Side-chain edits in a minibinder against a Chloroflexota SCP2 domain protein

An exposed isoleucine, touched by both helices of the starting binder, marked the site on the target, an SCP2 domain-containing protein from Chloroflexota. Around it lay a mostly helical surface of nonpolar side chains mixed with polar and charged ones.

Target sequence: MATPFPSDVWIKALKDRLNNSAAYAQAAKNWEGDLYFQVDYADRAPALLYVDLWHGQCRDAYAVTGTETAQKAAFRLSATMENFIKVLKSELDPIQAMVTGRIRVQGNMVMMMKNIPAVLEFVRTARQIETEFLV

Starting 66-residue minibinder: HLTEEERLKIELNQYHALIVKKAKNMVAAKKAGESPEKQEELKNEFYAVYDSYLATLAKLEAVQAQ

In silico complex, binder last:
């Protein structure tokens, strides 16, 4: 059954896949930092997904709801829904998207580039989720 | 002599180091308010190295899938 994106169930499915991926554990073994993914829409409030990534594990994952405001995290990655769809469908490379600003990075870009293997494996894992895109 | 896999890993690490250097240049140029033309030049330099990194990674993954 396809999992809706963006949603709490989707980001929790990602958490489970990351925590069961030996490839991700190895690629991200030195990573320390949490992230917000901000999905922007032309005509409505953005959707916000959170992951806490630490030493090759995802320690927490949820969709931000209600009046909860996302505050400090190591990174905030924002893009249009269209660009997130392209990344998840393997139509847009995540590193190129970050460099061109199609994914706007608030955080240490150099740290992100030092950890390209972790970034690529994270996205590879996300692409494995059978996803229904809620447009 | 190095195996093909070992050679590709070394090459990948070399491209990765260059990627980090090019990323530092892009970040510094943006912080300094360099011209749009200079910032675009630095992005193109990054893309050239990143393309080489991806090609090397694809070769390595093919060797490892054997």

All structures and outcomes were computed, and none was checked by experiment. Each trial edited the best design so far, called the template, and was compared with it.

Trial 1 made the edit Y53E in the binder's second helix, where Tyr53 rested against target Ile116. The variant underperformed severely in silico and could not be placed reliably on the target. Glutamate probably made a poor partner for the nonpolar side chain that the ring had covered.

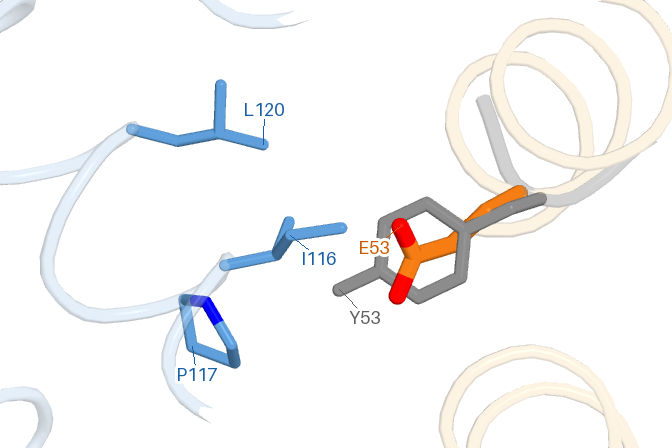
Y53E overlaid on the template pose, with the old side chain gray, the new one orange and target Ile116, Pro117 and Leu120 blue. Each close-up shows one of several predicted models, with close polar atoms joined by dashes; the discussion ignores those that don't recur across predictions.

Trial 2 introduced I19L in the first helix, where binder Ile19 also touched target Ile116. The edit was predicted to be very harmful, and no dependable binding mode emerged. Since leucine is similarly hydrophobic but branches differently, shape may have mattered here.

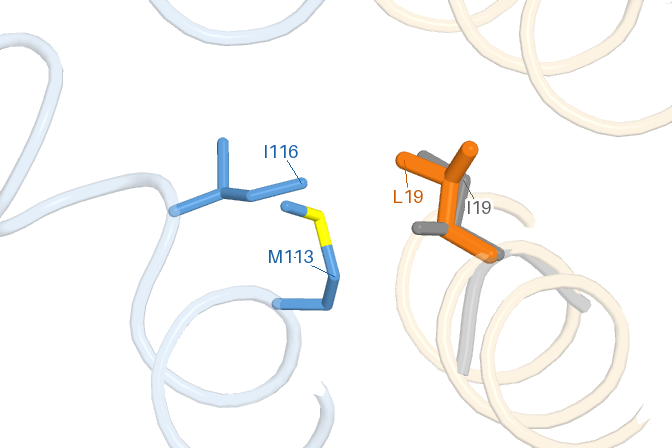
I19L overlaid on the template pose near target Met113 and Ile116.

In trial 3, H16I replaced a first-helix histidine that lay against target Lys114 and hydrogen-bonded to the backbone of target Met113 and Lys114. The variant was expected to be a much weaker binder. Its placement was uncertain, but an isoleucine side chain cannot make those bonds, a likely cause.

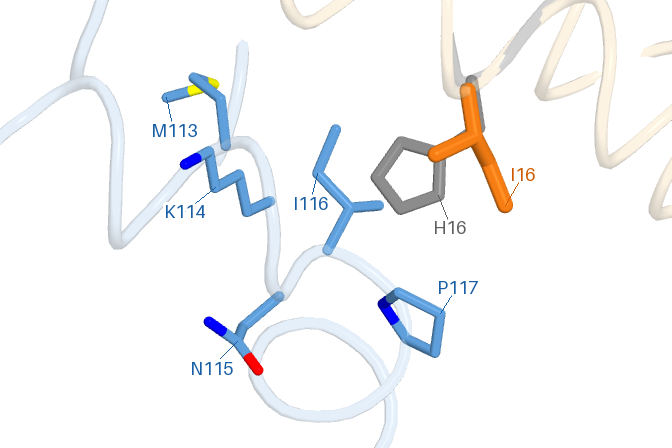
H16I overlaid on the template pose beside target Met113 through Pro117.

Trial 4 combined Y50R and L57F in the second helix. Binder Tyr50 hydrogen-bonded to target Asp93 and contacted target Ile95, Gln96 and Ile116, while binder Leu57 grazed target Leu120. The pair underperformed by a wide margin and gave no trustworthy complex. Arginine may have suited the partly nonpolar surroundings poorly, but this trial could not separate the two edits.

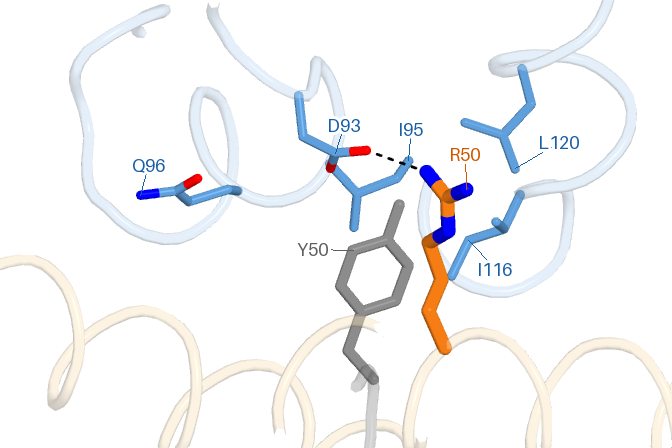
Y50R with target Asp93, Ile95, Gln96, Ile116 and Leu120.

Trial 5 tested I19Y, again changing a binder contact with target Ile116. The modelled interface deteriorated sharply. Tyr19 still reached that residue, and binder His16 and Phe46 gained contacts with target Pro117 and Ile116, respectively. However, His16 lost its bond to the target Met113 backbone, binder Tyr50 left target Gln96, and binder Tyr53 left target Ile116. The larger ring seemed to unsettle the surrounding fit.

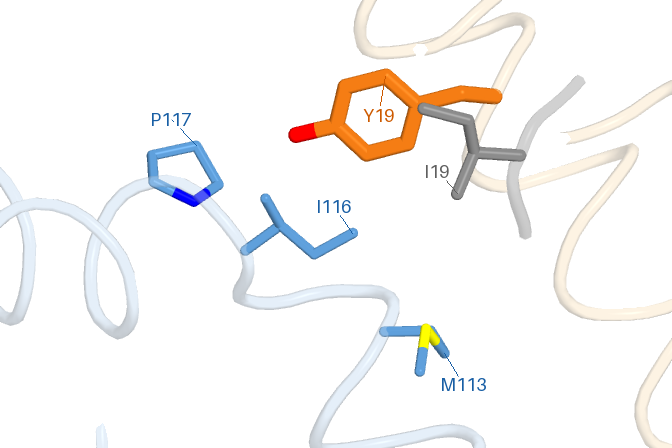
I19Y with target Met113, Ile116 and Pro117.

In trial 6, K24Y replaced a first-helix lysine that leaned on target Val110. Much weaker binding was predicted. Without a reliable pose the cause remained unclear, although a rigid ring may have been too bulky there.

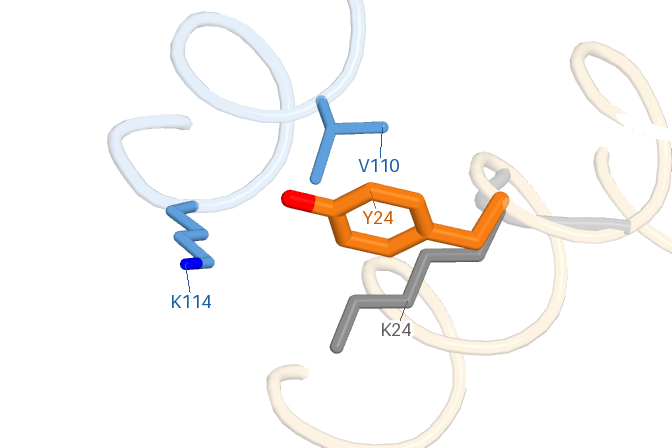
K24Y overlaid on the template pose near target Val110 and Lys114.

Trial 7 applied Y50Q to the binder tyrosine that spanned target Asp93, Ile95, Gln96 and Ile116. This variant greatly underperformed in silico, and its position on the target was unresolved. Glutamine can form hydrogen bonds but, like arginine, lacks the broad aromatic face that this patch probably favored.

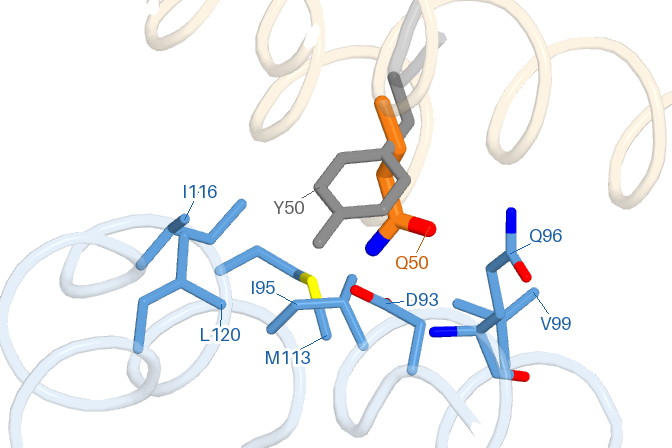
Y50Q overlaid on the template pose among target residues including Asp93, Ile95, Gln96 and Ile116.

Trial 8 made Y53L, exchanging the binder ring on target Ile116 for an aliphatic side chain. The edit was predicted to be highly harmful. Leu53 only brushed Ile116, which suggested that the position needed the reach of tyrosine as well as nonpolar character.

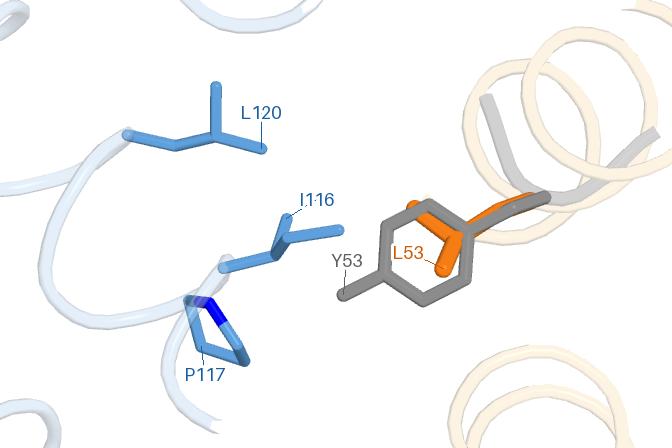
Y53L with target Ile116, Pro117 and Leu120.

Trial 9 introduced H16W at the binder histidine bonded to the backbone of target Met113 and Lys114. The result was expected to be a far weaker binder, and no convincing complex formed in the model. Tryptophan has a hydrogen-bond donor, but its larger ring probably could not present it in the same place.

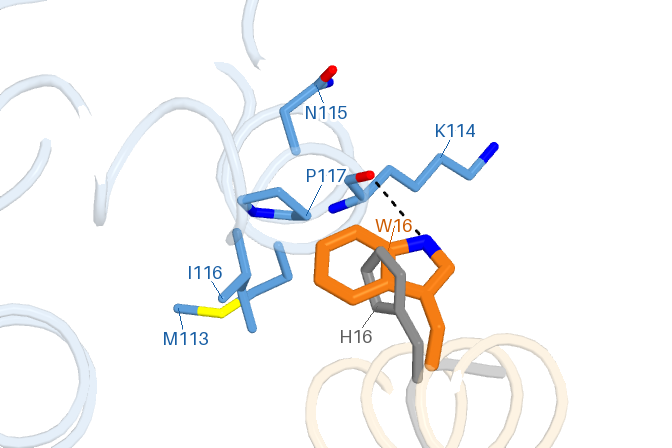
W16 and the histidine it replaces in H16W, beside target Met113 through Pro117.

In trial 10, L54Q replaced a second-helix leucine in marginal contact with Asp93, a target loop residue. The variant outperformed the template in silico. Gln54 hydrogen-bonded to Asp93, and binder His16 gained contact with target Pro117. An amide likely suited the carboxylate better than a hydrocarbon had. L54Q was carried forward.

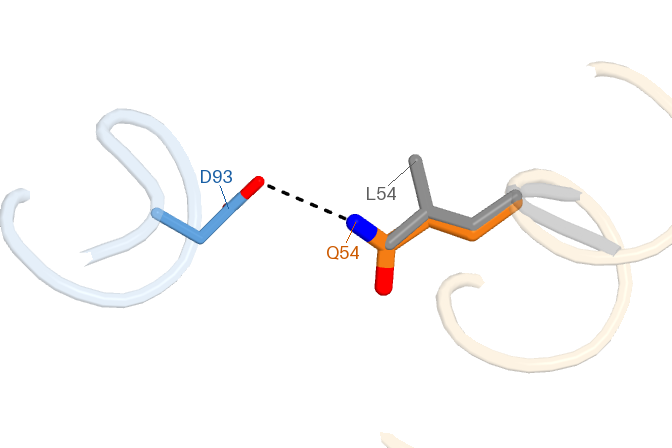
L54Q with target Asp93.

Trial 11 tested E11Q at a first-helix glutamate with no persistent target contact. The edit was predicted to be harmless but offered no gain, and it was not kept. Gln11 also stayed clear of the target, which probably explained the indifference to charge.

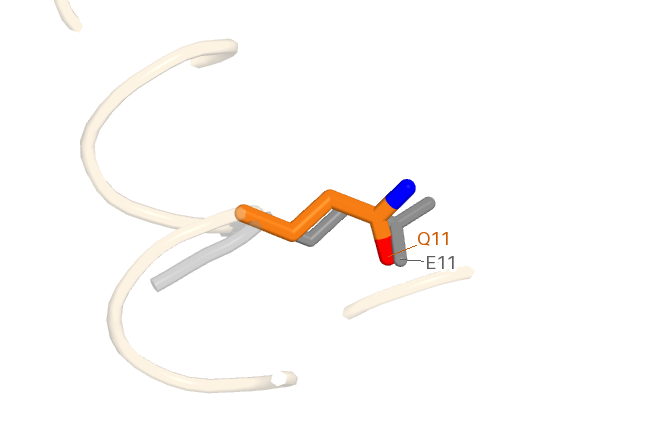
E11Q, with no target residue near enough to show.

Trial 12 made L57F alone, at the binder leucine that lightly touched target Leu120. The modelled interface deteriorated greatly. Phe57 merely skimmed target Arg124, and binder Lys24 no longer sat near the like-charged target Lys114. These contacts did not explain so large a loss, but the edit was evidently damaging even without Y50R.

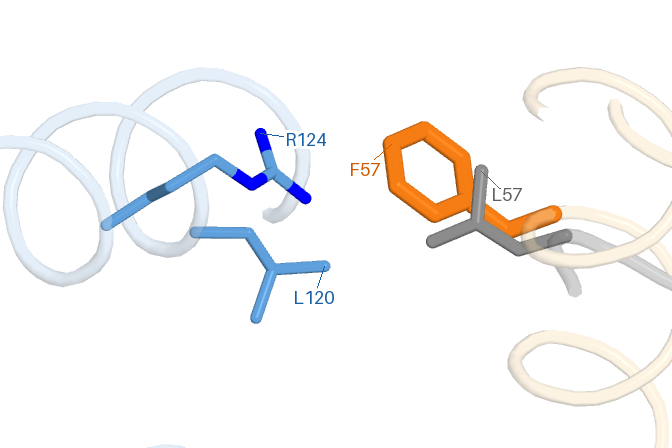
L57F with target Leu120 and Arg124.

Trial 13 applied H16F to the binder histidine, which now touched target Pro117 as well as Lys114 and retained its backbone bonds. The variant underperformed heavily in silico, with no settled pose. Together with the isoleucine and tryptophan results, this suggested that neither hydrophobicity nor aromaticity could replace a compact hydrogen-bonding ring.

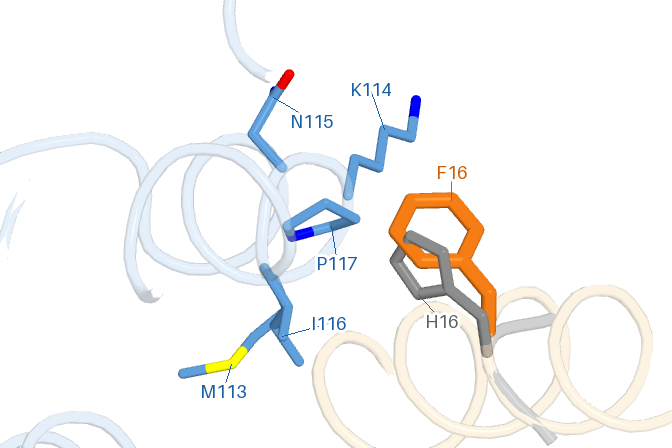
H16F overlaid on the template pose beside target Met113 through Pro117.

In trial 14, Q54G removed the binder amide bonded to target Asp93. Weaker binding was expected. Gly54 made no lasting target contact, so the lost bond was the likely cause, perhaps compounded by glycine's tendency to destabilize helices.

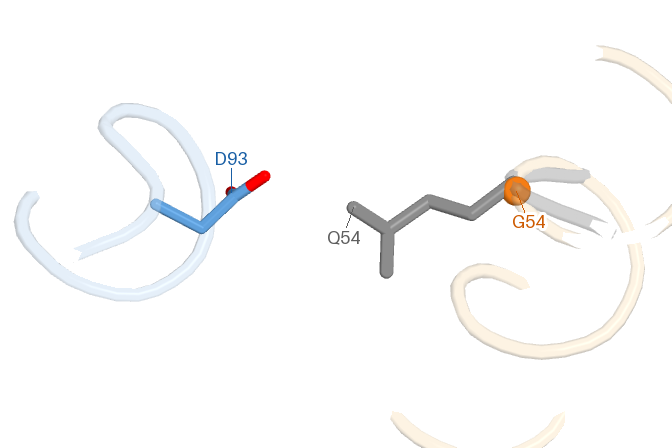
Q54G with target Asp93.

Trial 15 tried Q54F at the same binder partner of target Asp93. This edit was predicted to be harmful. Phe54 made only glancing contact with the aspartate, suggesting that bulk was no substitute for a hydrogen bond.

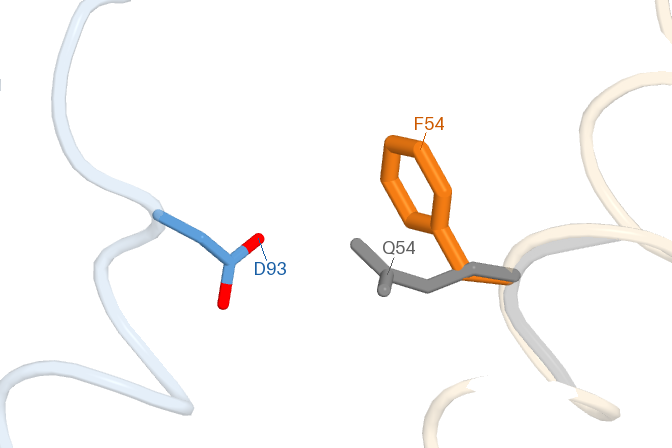
Q54F with target Asp93.

Trial 16 repeated I19Y, at the binder contact with target Ile116, on the template containing Gln54. The variant again fell far short in silico, this time without a credible pose. The added bond on the other helix apparently could not offset a poor fit here.

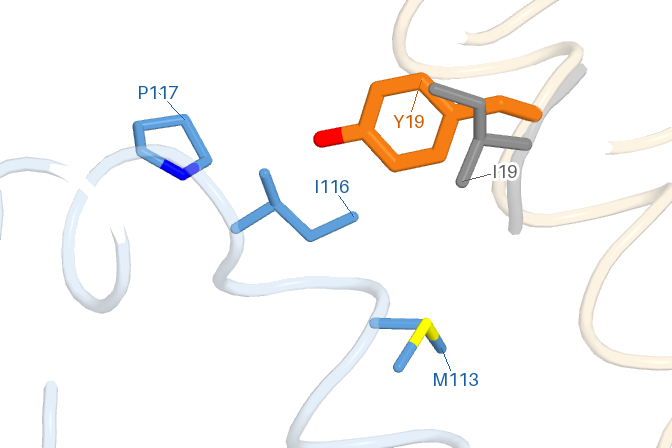
I19Y overlaid on the template pose near target Met113, Ile116 and Pro117.

Trial 17 introduced A23F at a first-helix alanine that touched target Met113. The modelled interface improved. Phe23 kept that contact and extended to target Met109 and Val110, while binder Val20 also met Met113. The ring probably covered nonpolar surface beyond a methyl group's reach, and flexible methionine side chains generally accommodate aromatic rings well. A23F joined the template.

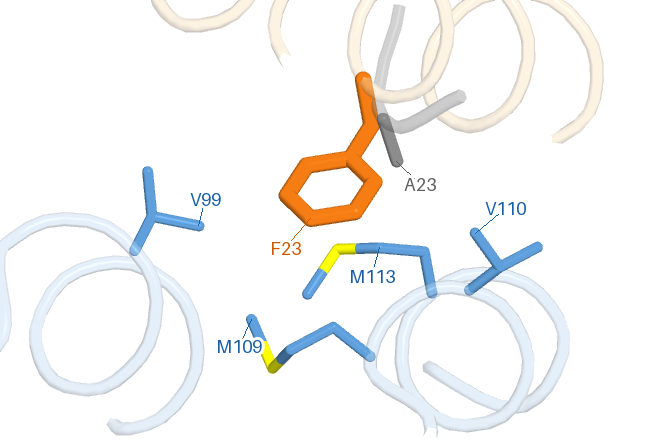
A23F with target Val99, Met109, Val110 and Met113.

In trial 18, L18Q changed a first-helix leucine that did not consistently touch the target. Predicted binding was essentially unchanged, and the template stayed as it was. Gln18 likewise formed no stable contact, consistent with a position outside the interface.

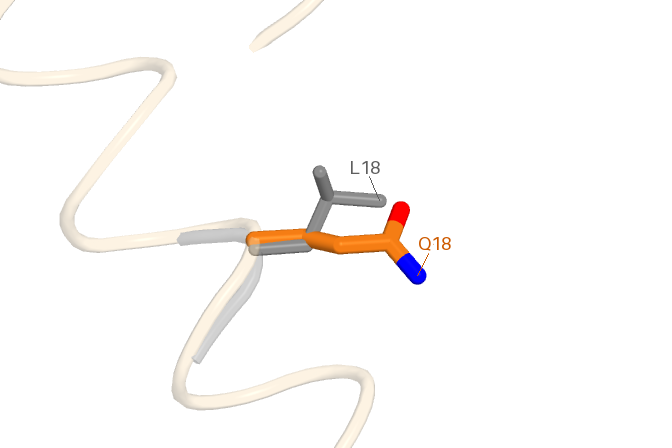
L18Q, with no target residue near enough to show.

Trial 19 paired K24E with Y47L. Binder Lys24 lay against target Val110 and near the positive charge of target Lys114, while Tyr47 in the binder's second helix rested on target Val99. The variant was expected to be a stronger binder, and both edits were kept. Glu24 only grazed Val110, and Leu47 settled against target Gln96. Binder Lys43 now contacted Val99, and binder Asp51 hydrogen-bonded to Gln96. Relief of charge repulsion may have helped, as may the room left by a smaller residue at position 47, but neither edit was tested alone.

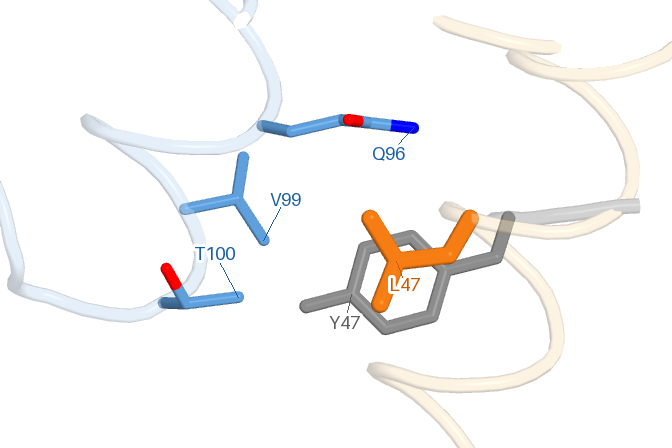
Y47L with target Gln96, Val99 and Thr100.

The best design overall carried A23F, K24E, Y47L and L54Q. It far outperformed the starting design in silico, and its interface was predicted with confidence.

Final sequence: HLTEEERLKIELNQYHALIVKKFENMVAAKKAGESPEKQEELKNEFLAVYDSYQATLAKLEAVQAQ

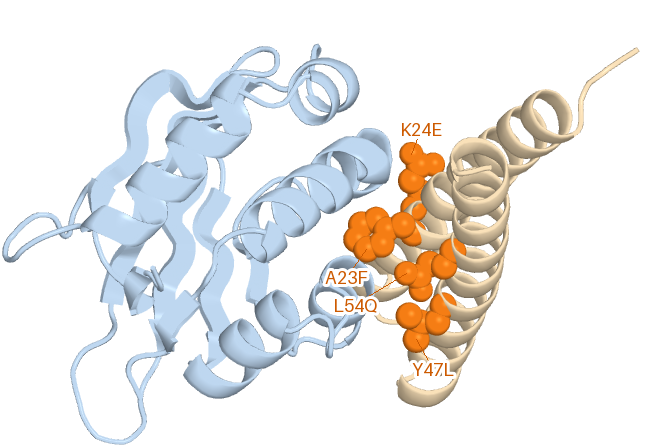
The final complex, with the target pale blue, the binder pale orange and side chains that differ from the start as orange spheres.

Overall, the predictions favored a binder that covered the target's nonpolar surface with closely fitted side chains. Binder Ile19 and Tyr53 met target Ile116, and a large aromatic residue at binder position 23 spanned target Met109, Val110 and Met113. Binder Met26 and Phe46, neither of which was edited, covered target Val99, with Phe46 also reaching target Ile95 and Met113.

Around this core, the predictions favored well-placed polar groups: histidine at binder position 16 for the target backbone at Met113, and tyrosine at 50 and glutamine at 54 for target Asp93. Binder Glu24 and Leu47 were favored as a pair. Binder Asp51 bonded to target Gln96 and binder Glu61 formed a salt bridge with target Arg124, although their contributions went untested. The predictions argued against replacing binder His16, Ile19, Tyr50 or Tyr53, even by an edit as mild as I19L, and against tyrosine at 24, phenylalanine at 57 or a side chain unable to hydrogen-bond at 54.